Interviewer: The target is a bacterial plasmid maintenance system killer protein: MIISFGDDAAADLYHGRHTSRRRRFPHDIISRALRKLDMLNSAYELIDLRAPPGNRLEALKGDWAGFHSIRVNEQWCIIFRWEENNAHDVRLIDYH

The starting design is a 63-residue minibinder: SREERRQALRARVEELVKQGVDVKTIAEIMKEIIKGVEDPEKLLKELVRVAIFWKLVLEDENQ

Backbone model:
Amino acid sequence: MIISFGDDAAADLYHGRHTSRRRRFPHDIISRALRKLDMLNSAYELIDLRAPPGNRLEALKGDWAGFHSIRVNEQWCIIFRWEENNAHDVRLIDYH
Amino acid sequence: SREERRQALRARVEELVKQGVDVKTIAEIMKEIIKGVEDPEKLLKELVRVAIFWKLVLEDENQ
Repeated sequence: MIISFGDDAAADLYHGRHTSRRRRFPHDIISRALRKLDMLNSAYELIDLRAPPGNRLEALKGDWAGFHSIRVNEQWCIIFRWEENNAHDVRLIDYH
Repeated sequence: SREERRQALRARVEELVKQGVDVKTIAEIMKEIIKGVEDPEKLLKELVRVAIFWKLVLEDENQ
């Protein structure tokens, strides 16, 4: 389950709050980002997120060490920390 | 073992989703199957989340 967001705009998007912070996100990714966030919230084990293969689940390195990522598209990712059965510090970032 | 049963039930849920069974029906089927297990409420919550997850995966693949 998603326990926390590290990104106020992503939190607003997921919770249906229509704030100016959401303007950071291109309109054409919103529907897919919401579906990917729903997948993240429903995943019971981290390895479940290998499906579908287009998620391209990976552990990040460098400045994002300790995070995992799944793809929204070729430009945007959801990044998160994983602990037990939960996602923490969830963010929606431009990572290409 | 308990872990083997858990994995088998997860695989069964995935198969039911792929066959087009809705999440509510899957929950009812699983609730009957797991009546005699230790802590069936916890296991049912896991299996419902697994069903929701696989439904979302199939929807994503059909884009």

Where do they meet?

Designer: The structures and binding changes here are a computational model's predictions, not observations. The binder's third helix lies across a largely helical patch of the target and its neighbouring loops. Binder F53 sits among target M39, S42, A43, D48 and L49, with L56 and V57 close by. Toward one end, binder D60 forms salt bridges with target R32 and K36. Toward the other, R6 and R10 from the binder's first helix pair with target E45, and R10 also with D48.

Interviewer: Call the best design so far the template. Tell me whether the mutation V57T affects binding.

Designer: It seems to: predicted binding weakens sharply. Threonine touches target A51 and P52 just as valine does, but replaces a methyl with a hydroxyl. I infer that a polar group is costly against these nonpolar residues. Binder E46 also ends up near the like charge of target E45.

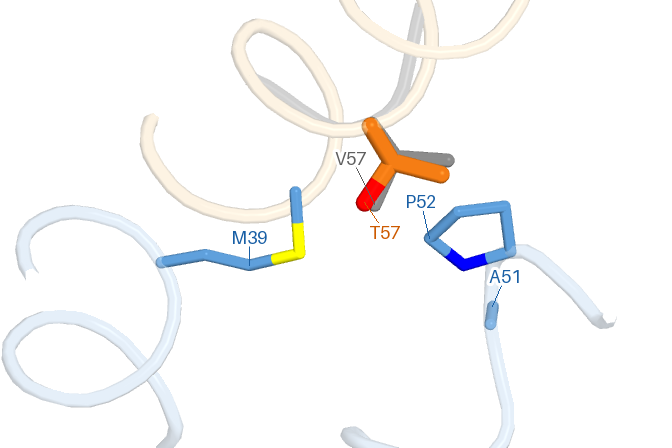
V57T beside target M39, A51 and P52, with the old side chain gray, the new one orange and target residues blue. Only one of the repeated predictions is pictured each time, with dashes for its possible hydrogen bonds; the discussion ignores those that don't recur across predictions.

Interviewer: I'm curious whether F53Y/L56G holds the target more firmly than the template does.

Designer: No, far less firmly, in the prediction. Tyrosine adds hydrogen bonds to the backbone of target D48 and A51 but loses S42. Glycine gives up leucine's packing against target D38 and M39, and neighbouring contacts slip. It also tends to destabilise helices, though I can't separate the two mutations' effects.

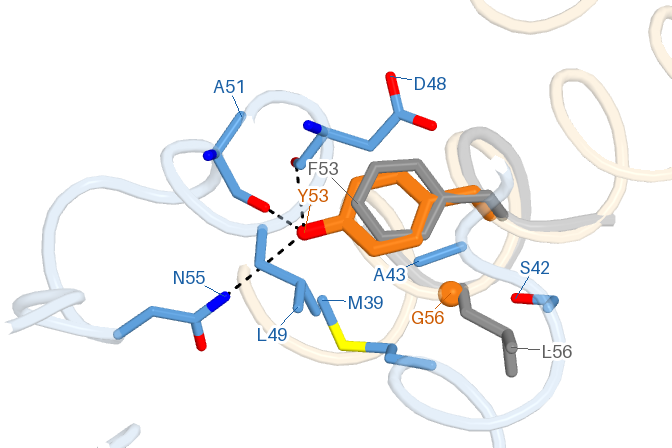
F53Y/L56G with target M39, S42, A43, D48, L49 and A51.

Interviewer: Does R49W/I52A/L56I/V57Y compromise recognition?

Designer: Yes, severely, and the model finds no reliable pose. In the template, R49 hydrogen-bonds to the backbone of target A43 and N85, while I52 rests on target S42. Changing both, along with L56 and V57, may disturb too much of the binding face.

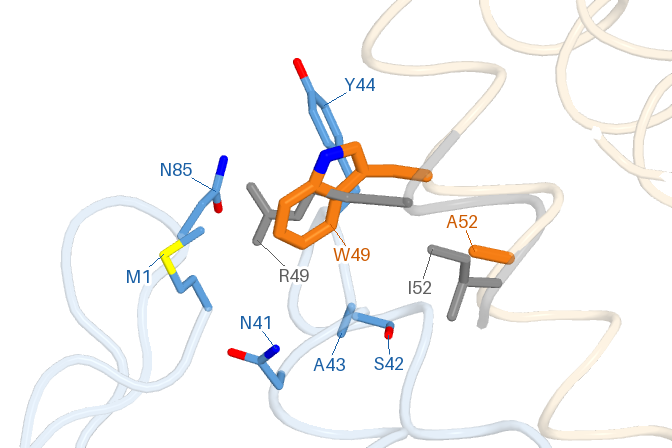
R49W and I52A near target S42, A43, Y44 and N85.

Interviewer: Does binding survive E28K/F53H intact?

Designer: Yes, it is predicted to stay about level. Position 28, in the second helix, has no lasting target contact. Histidine keeps a flat ring at 53, losing target L49 but hydrogen-bonding to S42 and the backbone of M39 and D48. Those bonds may offset the reduced nonpolar packing. The template stays.

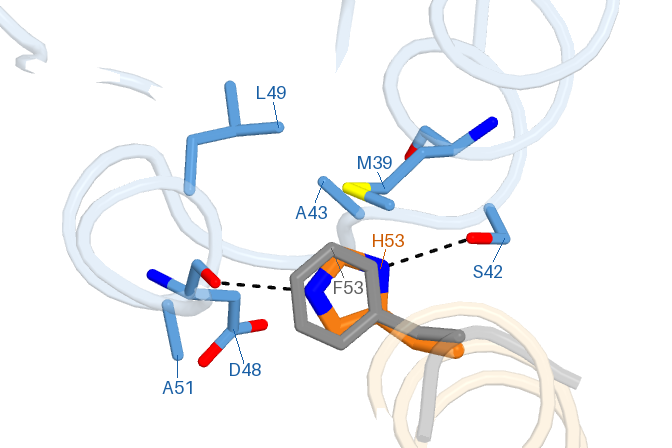
F53H among target M39, S42, A43, D48 and L49.

Interviewer: Rank R10A/K42R/F53L/E61Q against the template.

Designer: The template is predicted to bind much more strongly, and the variant has no dependable pose. Alanine cannot make R10's salt bridges to target E45 and D48, and leucine removes the central ring. Either could matter, as could the accompanying mutations.

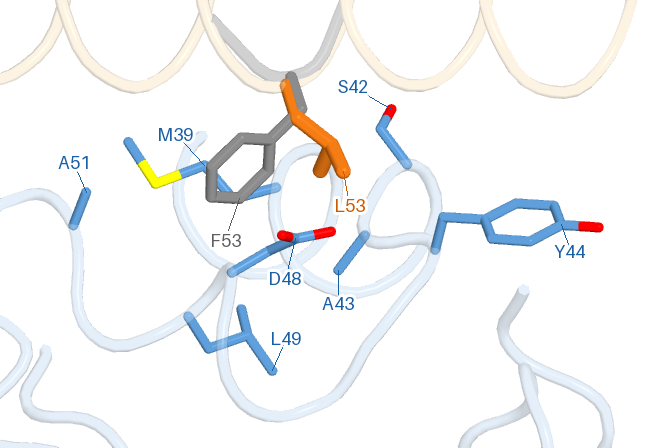
F53L near target M39, S42, A43 and D48, with the variant laid onto the template's pose.

Interviewer: How does L56Y alter recognition?

Designer: Predicted recognition is essentially unchanged. Tyrosine lies against target D38 and M39 as leucine does, so there appears to be room for a larger side chain, without any reward. The template keeps leucine.

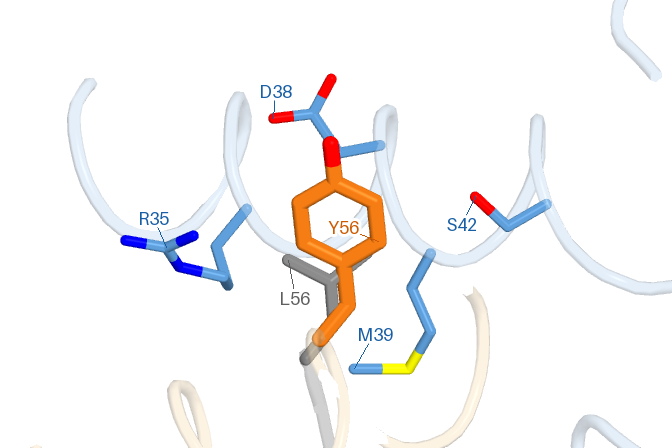
L56Y beside target R35, D38, M39 and S42.

Interviewer: Tell me whether V57I affects binding.

Designer: It seems to: computed binding drops steeply. Isoleucine keeps target A51 and P52 and reaches M39, but binder D60 loses its contact with P52. Perhaps the extra carbon crowds the fit. Taken with V57T, this suggests that both size and nonpolar character matter here.

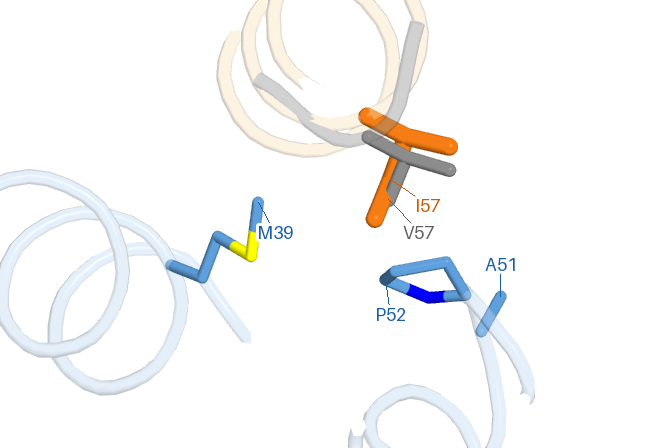
V57I with target M39, A51 and P52.

Interviewer: Does F53L/E61S leave the target more firmly bound?

Designer: No, less firmly, according to the model. Leucine retains target M39 and D48 but misses S42, A43 and L49, while serine loses E61's contact with target P52. Leucine probably fills the central site less well than a ring, though both losses may contribute.

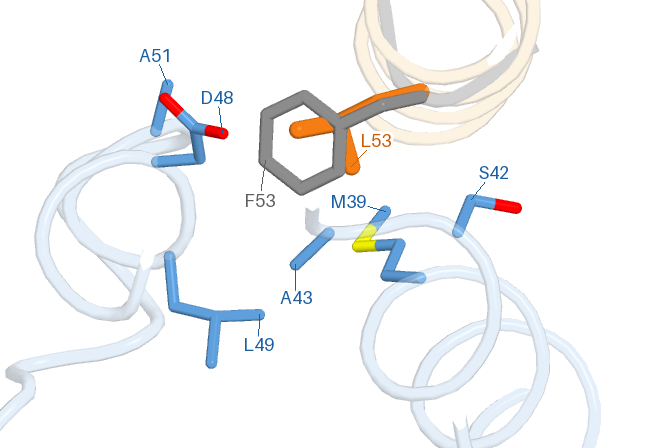
F53L among target M39, S42, A43, D48 and L49.

Interviewer: Does I52H/D60E compromise recognition?

Designer: No, predicted recognition improves, and this becomes the template. Histidine only grazes target S42, where isoleucine sat snugly. Glutamate keeps the salt bridges to target R32 and K36 and the contact with P52, but leaves M39. Its longer reach may suit those bridges, although the contacts don't clearly explain the gain.

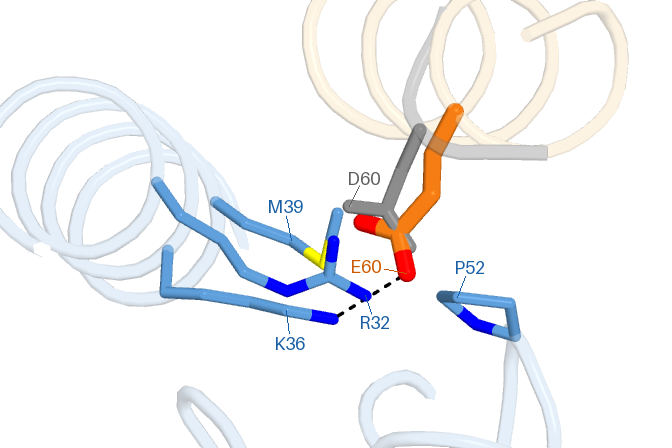
D60E with target R32, K36, M39 and P52.

Interviewer: Does binding survive Q7E/E46L/F53M/E60D intact?

Designer: No, it is expected to weaken greatly. Methionine at 53 loses target M39 and L49, and binder R49 comes off target Y44. Aspartate keeps the salt bridges, and position 7 had little contact to lose. Leucine at 46 removes a charge repulsion with target E45, but any benefit is outweighed, possibly by the missing ring.

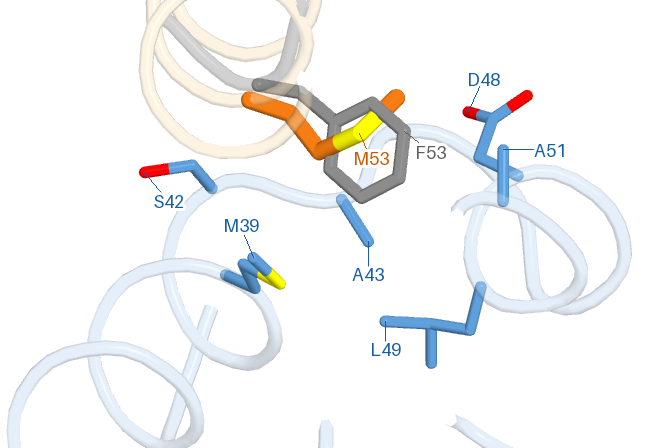
F53M among target M39, S42, A43, D48 and L49.

Interviewer: Which binds more strongly, I29E/V50Y/H52V/W54R or the template?

Designer: The variant appears stronger in the model, so all these mutations carry forward. Tyrosine at 50 reaches target D48, where valine only brushed Y44, and valine at 52 restores packing against target S42. Arginine at 54 largely gives up tryptophan's contact with target A51, and position 29 stays off the interface. The added packing is a plausible cause, but no mutation is tested alone.

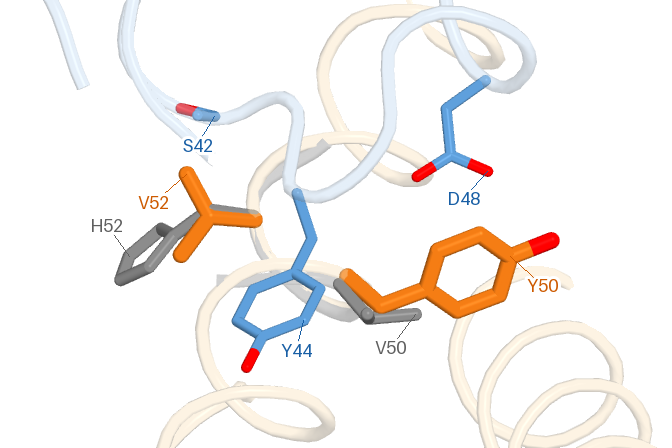
V50Y and H52V with target S42, Y44 and D48.

Interviewer: How does Y50E/F53L/L56Q/E60K alter recognition?

Designer: Predicted recognition worsens drastically, with no trustworthy pose. In the template's arrangement, glutamate at 50 would approach acidic target D48, and lysine at 60 would face basic R32 and K36. Those likely repulsions come on top of less nonpolar surface at 53 and 56.

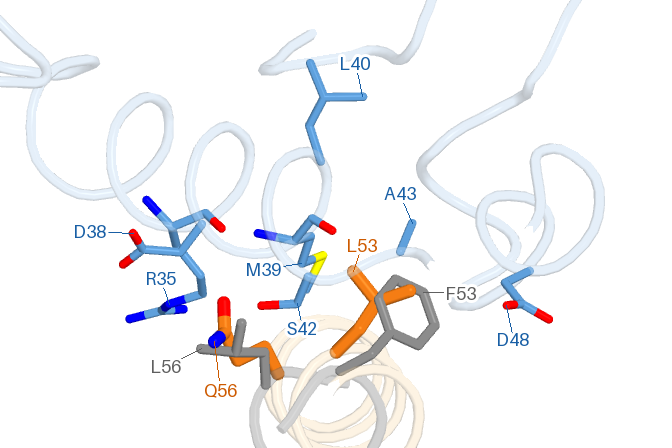
F53L and L56Q near target D38, M39, S42 and D48, with the variant laid onto the template's pose.

Interviewer: Tell me whether Q63D affects binding.

Designer: It doesn't appear to, in the prediction. The binder's last residue goes from skimming target R35 to forming a salt bridge with it, and binder E60 also meets R35. An exposed pair at a flexible chain end may be worth little. The template keeps glutamine.

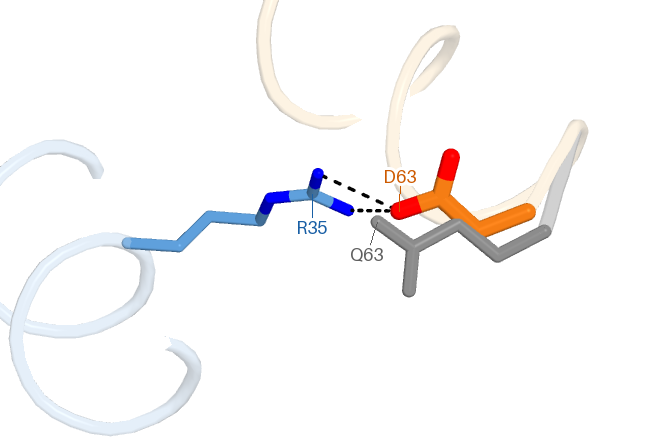
Q63D beside target R35.

Interviewer: I'm curious whether K45E gives a firmer hold.

Designer: Yes, the predicted hold is firmer, and this is the new template. Neither residue at binder position 45 touches the target consistently, and the only new contact is between binder R49 and target M1. The charge reversal may help position R49 or act at longer range, but the contacts leave that open.

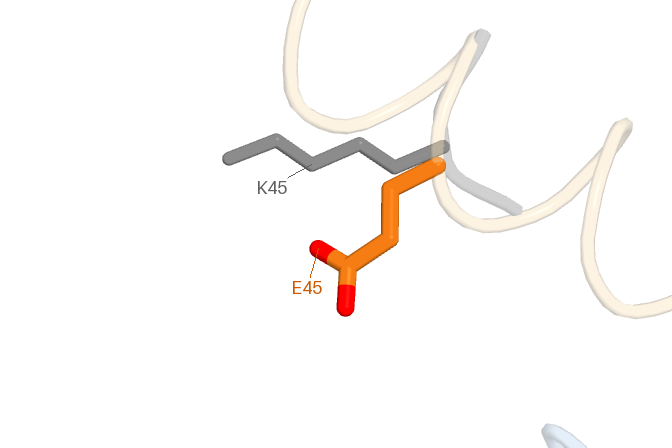
K45E on the binder, with no target residue close enough to be drawn.

Interviewer: Does A27G/E45K/Y50V/E60D compromise recognition?

Designer: Yes, heavily, by the prediction. It undoes the favourable K45E, loses the contact between binder Y50 and target D48, and puts glycine in the second helix, away from the target. Aspartate at 60 pairs with target R35 as well as R32 and K36, so an extra salt bridge is no guarantee of improvement.

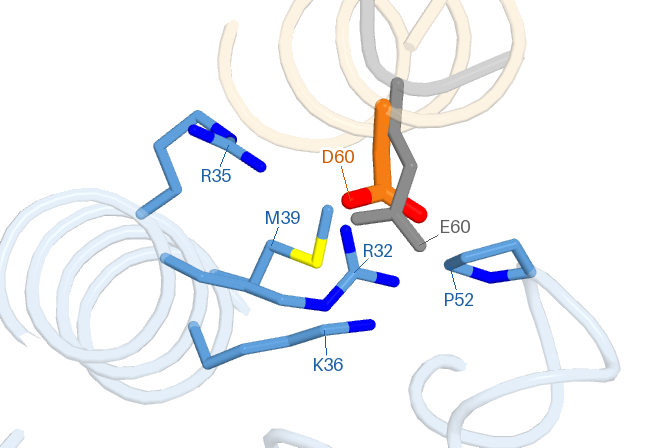
E60D with target R32, R35, K36, M39 and P52.

Interviewer: Does binding survive R10L/R49D/V52M/F53Y intact?

Designer: No, modelled binding falls a long way, and no pose is convincing. Leucine cannot pair with target E45 and D48, and aspartate cannot donate R49's hydrogen bonds to the target backbone. Losing both arginines beside an acidic patch is a likely cause, though the mutations at 52 and 53 may add to it.

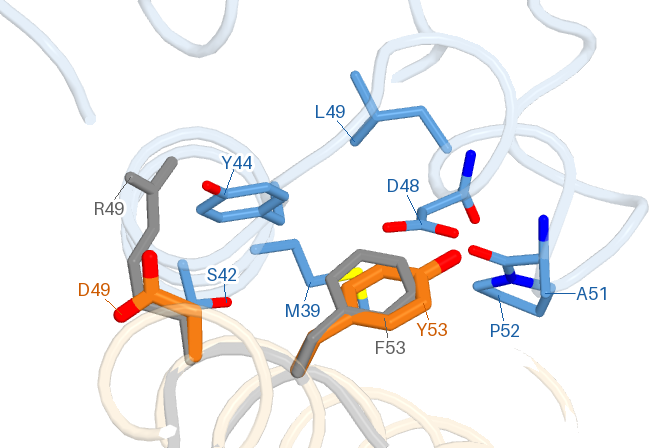
R49D and F53Y near target M39, S42, Y44 and D48, with the variant laid onto the template's pose.

Interviewer: Rank L56V/V57A against the template.

Designer: The template is much stronger in the prediction. Valine at 56 still meets target D38 and M39 and adds R35, but alanine at 57 hardly reaches target A51 and P52. Binder F53 and E60 gain contacts, while R49 loses target M1. An underfilled site at 57 would fit that position's sensitivity, although both residues shrink together.

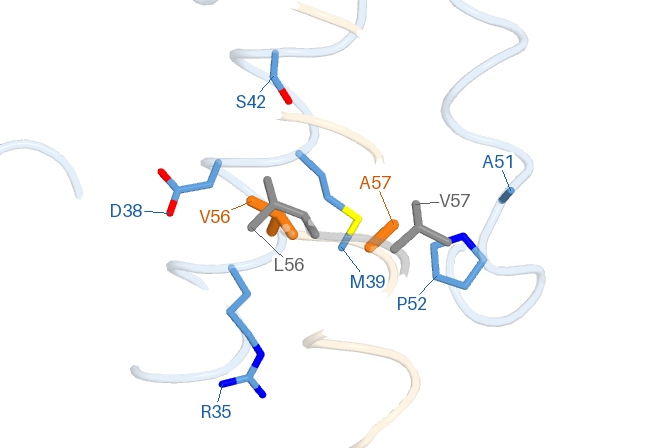
L56V/V57A with target R35, D38, M39, A51 and P52.

Interviewer: How does R6Y/L56F/E59V/E60R alter recognition?

Designer: Predicted recognition is far worse, and the pose is unresolved. Tyrosine forfeits R6's salt bridge to target E45, and arginine at 60 would confront target R32 and K36. I suspect those charge changes most, since a ring at 56 is tolerated in L56Y and E59 only brushes target R35.

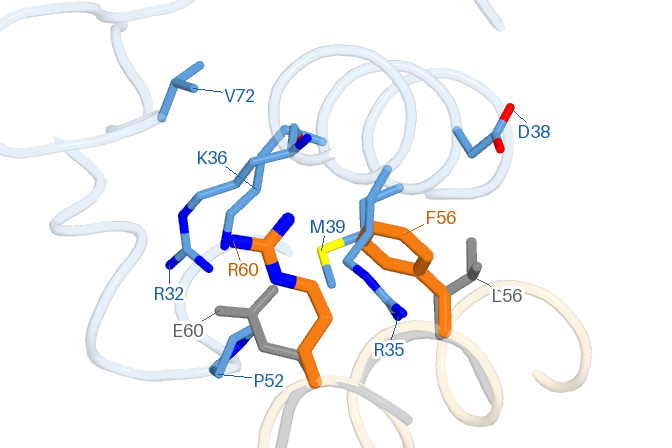
E60R and L56F near target R32, K36, D38 and M39, with the variant laid onto the template's pose.

Interviewer: Tell me whether M30L/E60D affects binding.

Designer: It seems to: predicted binding weakens. Position 30 has no lasting target contact. Aspartate stays against target M39 and P52 but loses the salt bridges to R32 and K36, and binder R49 leaves target M1. Aspartate makes those bridges in other designs, so it may simply be less dependable than glutamate, or M30L may shift the binder's fold.

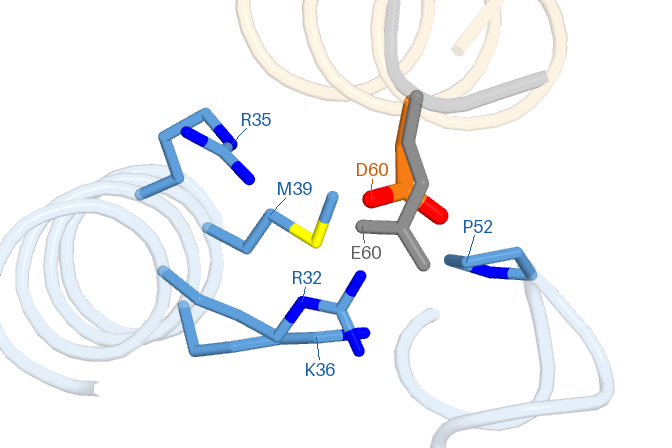
E60D beside target R32, R35, K36, M39 and P52.

Interviewer: Which design comes out best overall?

Designer: The one carrying I29E/K45E/V50Y/I52V/W54R/D60E, which has a confidently modelled interface and is predicted to bind far better than the start: SREERRQALRARVEELVKQGVDVKTIAEEMKEIIKGVEDPEKLLEELVRYAVFRKLVLEEENQ

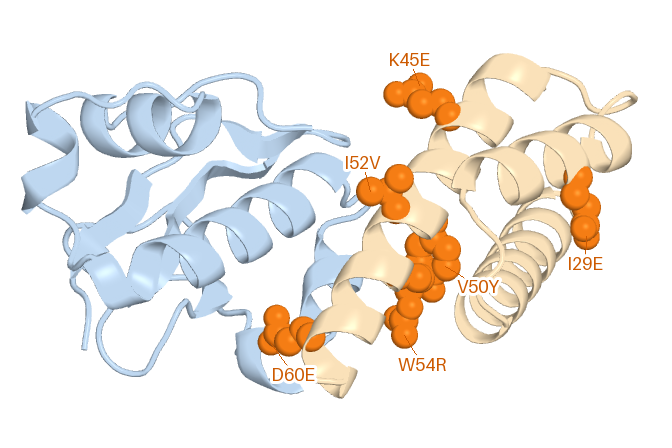
The final complex, with the target pale blue, the binder pale orange and side chains that differ from the start as orange spheres.

Interviewer: What does this target want from a binder?

Designer: The predictions favor a closely fitted centre between oppositely charged ends. Binder position 53 suits a flat ring among target M39, S42, A43, D48 and L49, with phenylalanine retained and histidine apparently tolerated. Position 57 wants valine against target A51 and P52. Position 56 accepts leucine or tyrosine over target D38 and M39. Y50 against target D48 and V52 against target S42 are favored as part of a group.

At the ends, the predictions favor arginines at binder 6 and 10 for target E45 and D48, and at 49 for the backbone of target A43 and N85. Position 60 suits an acid, probably glutamate, facing target R32 and K36. Glutamate also beats lysine at binder 45, without direct contact.

They argue against even small departures from valine at 57. Replacing the ring at 53 with an aliphatic chain, dropping those arginines or making 60 positive also looks risky, though that evidence comes from combined mutations.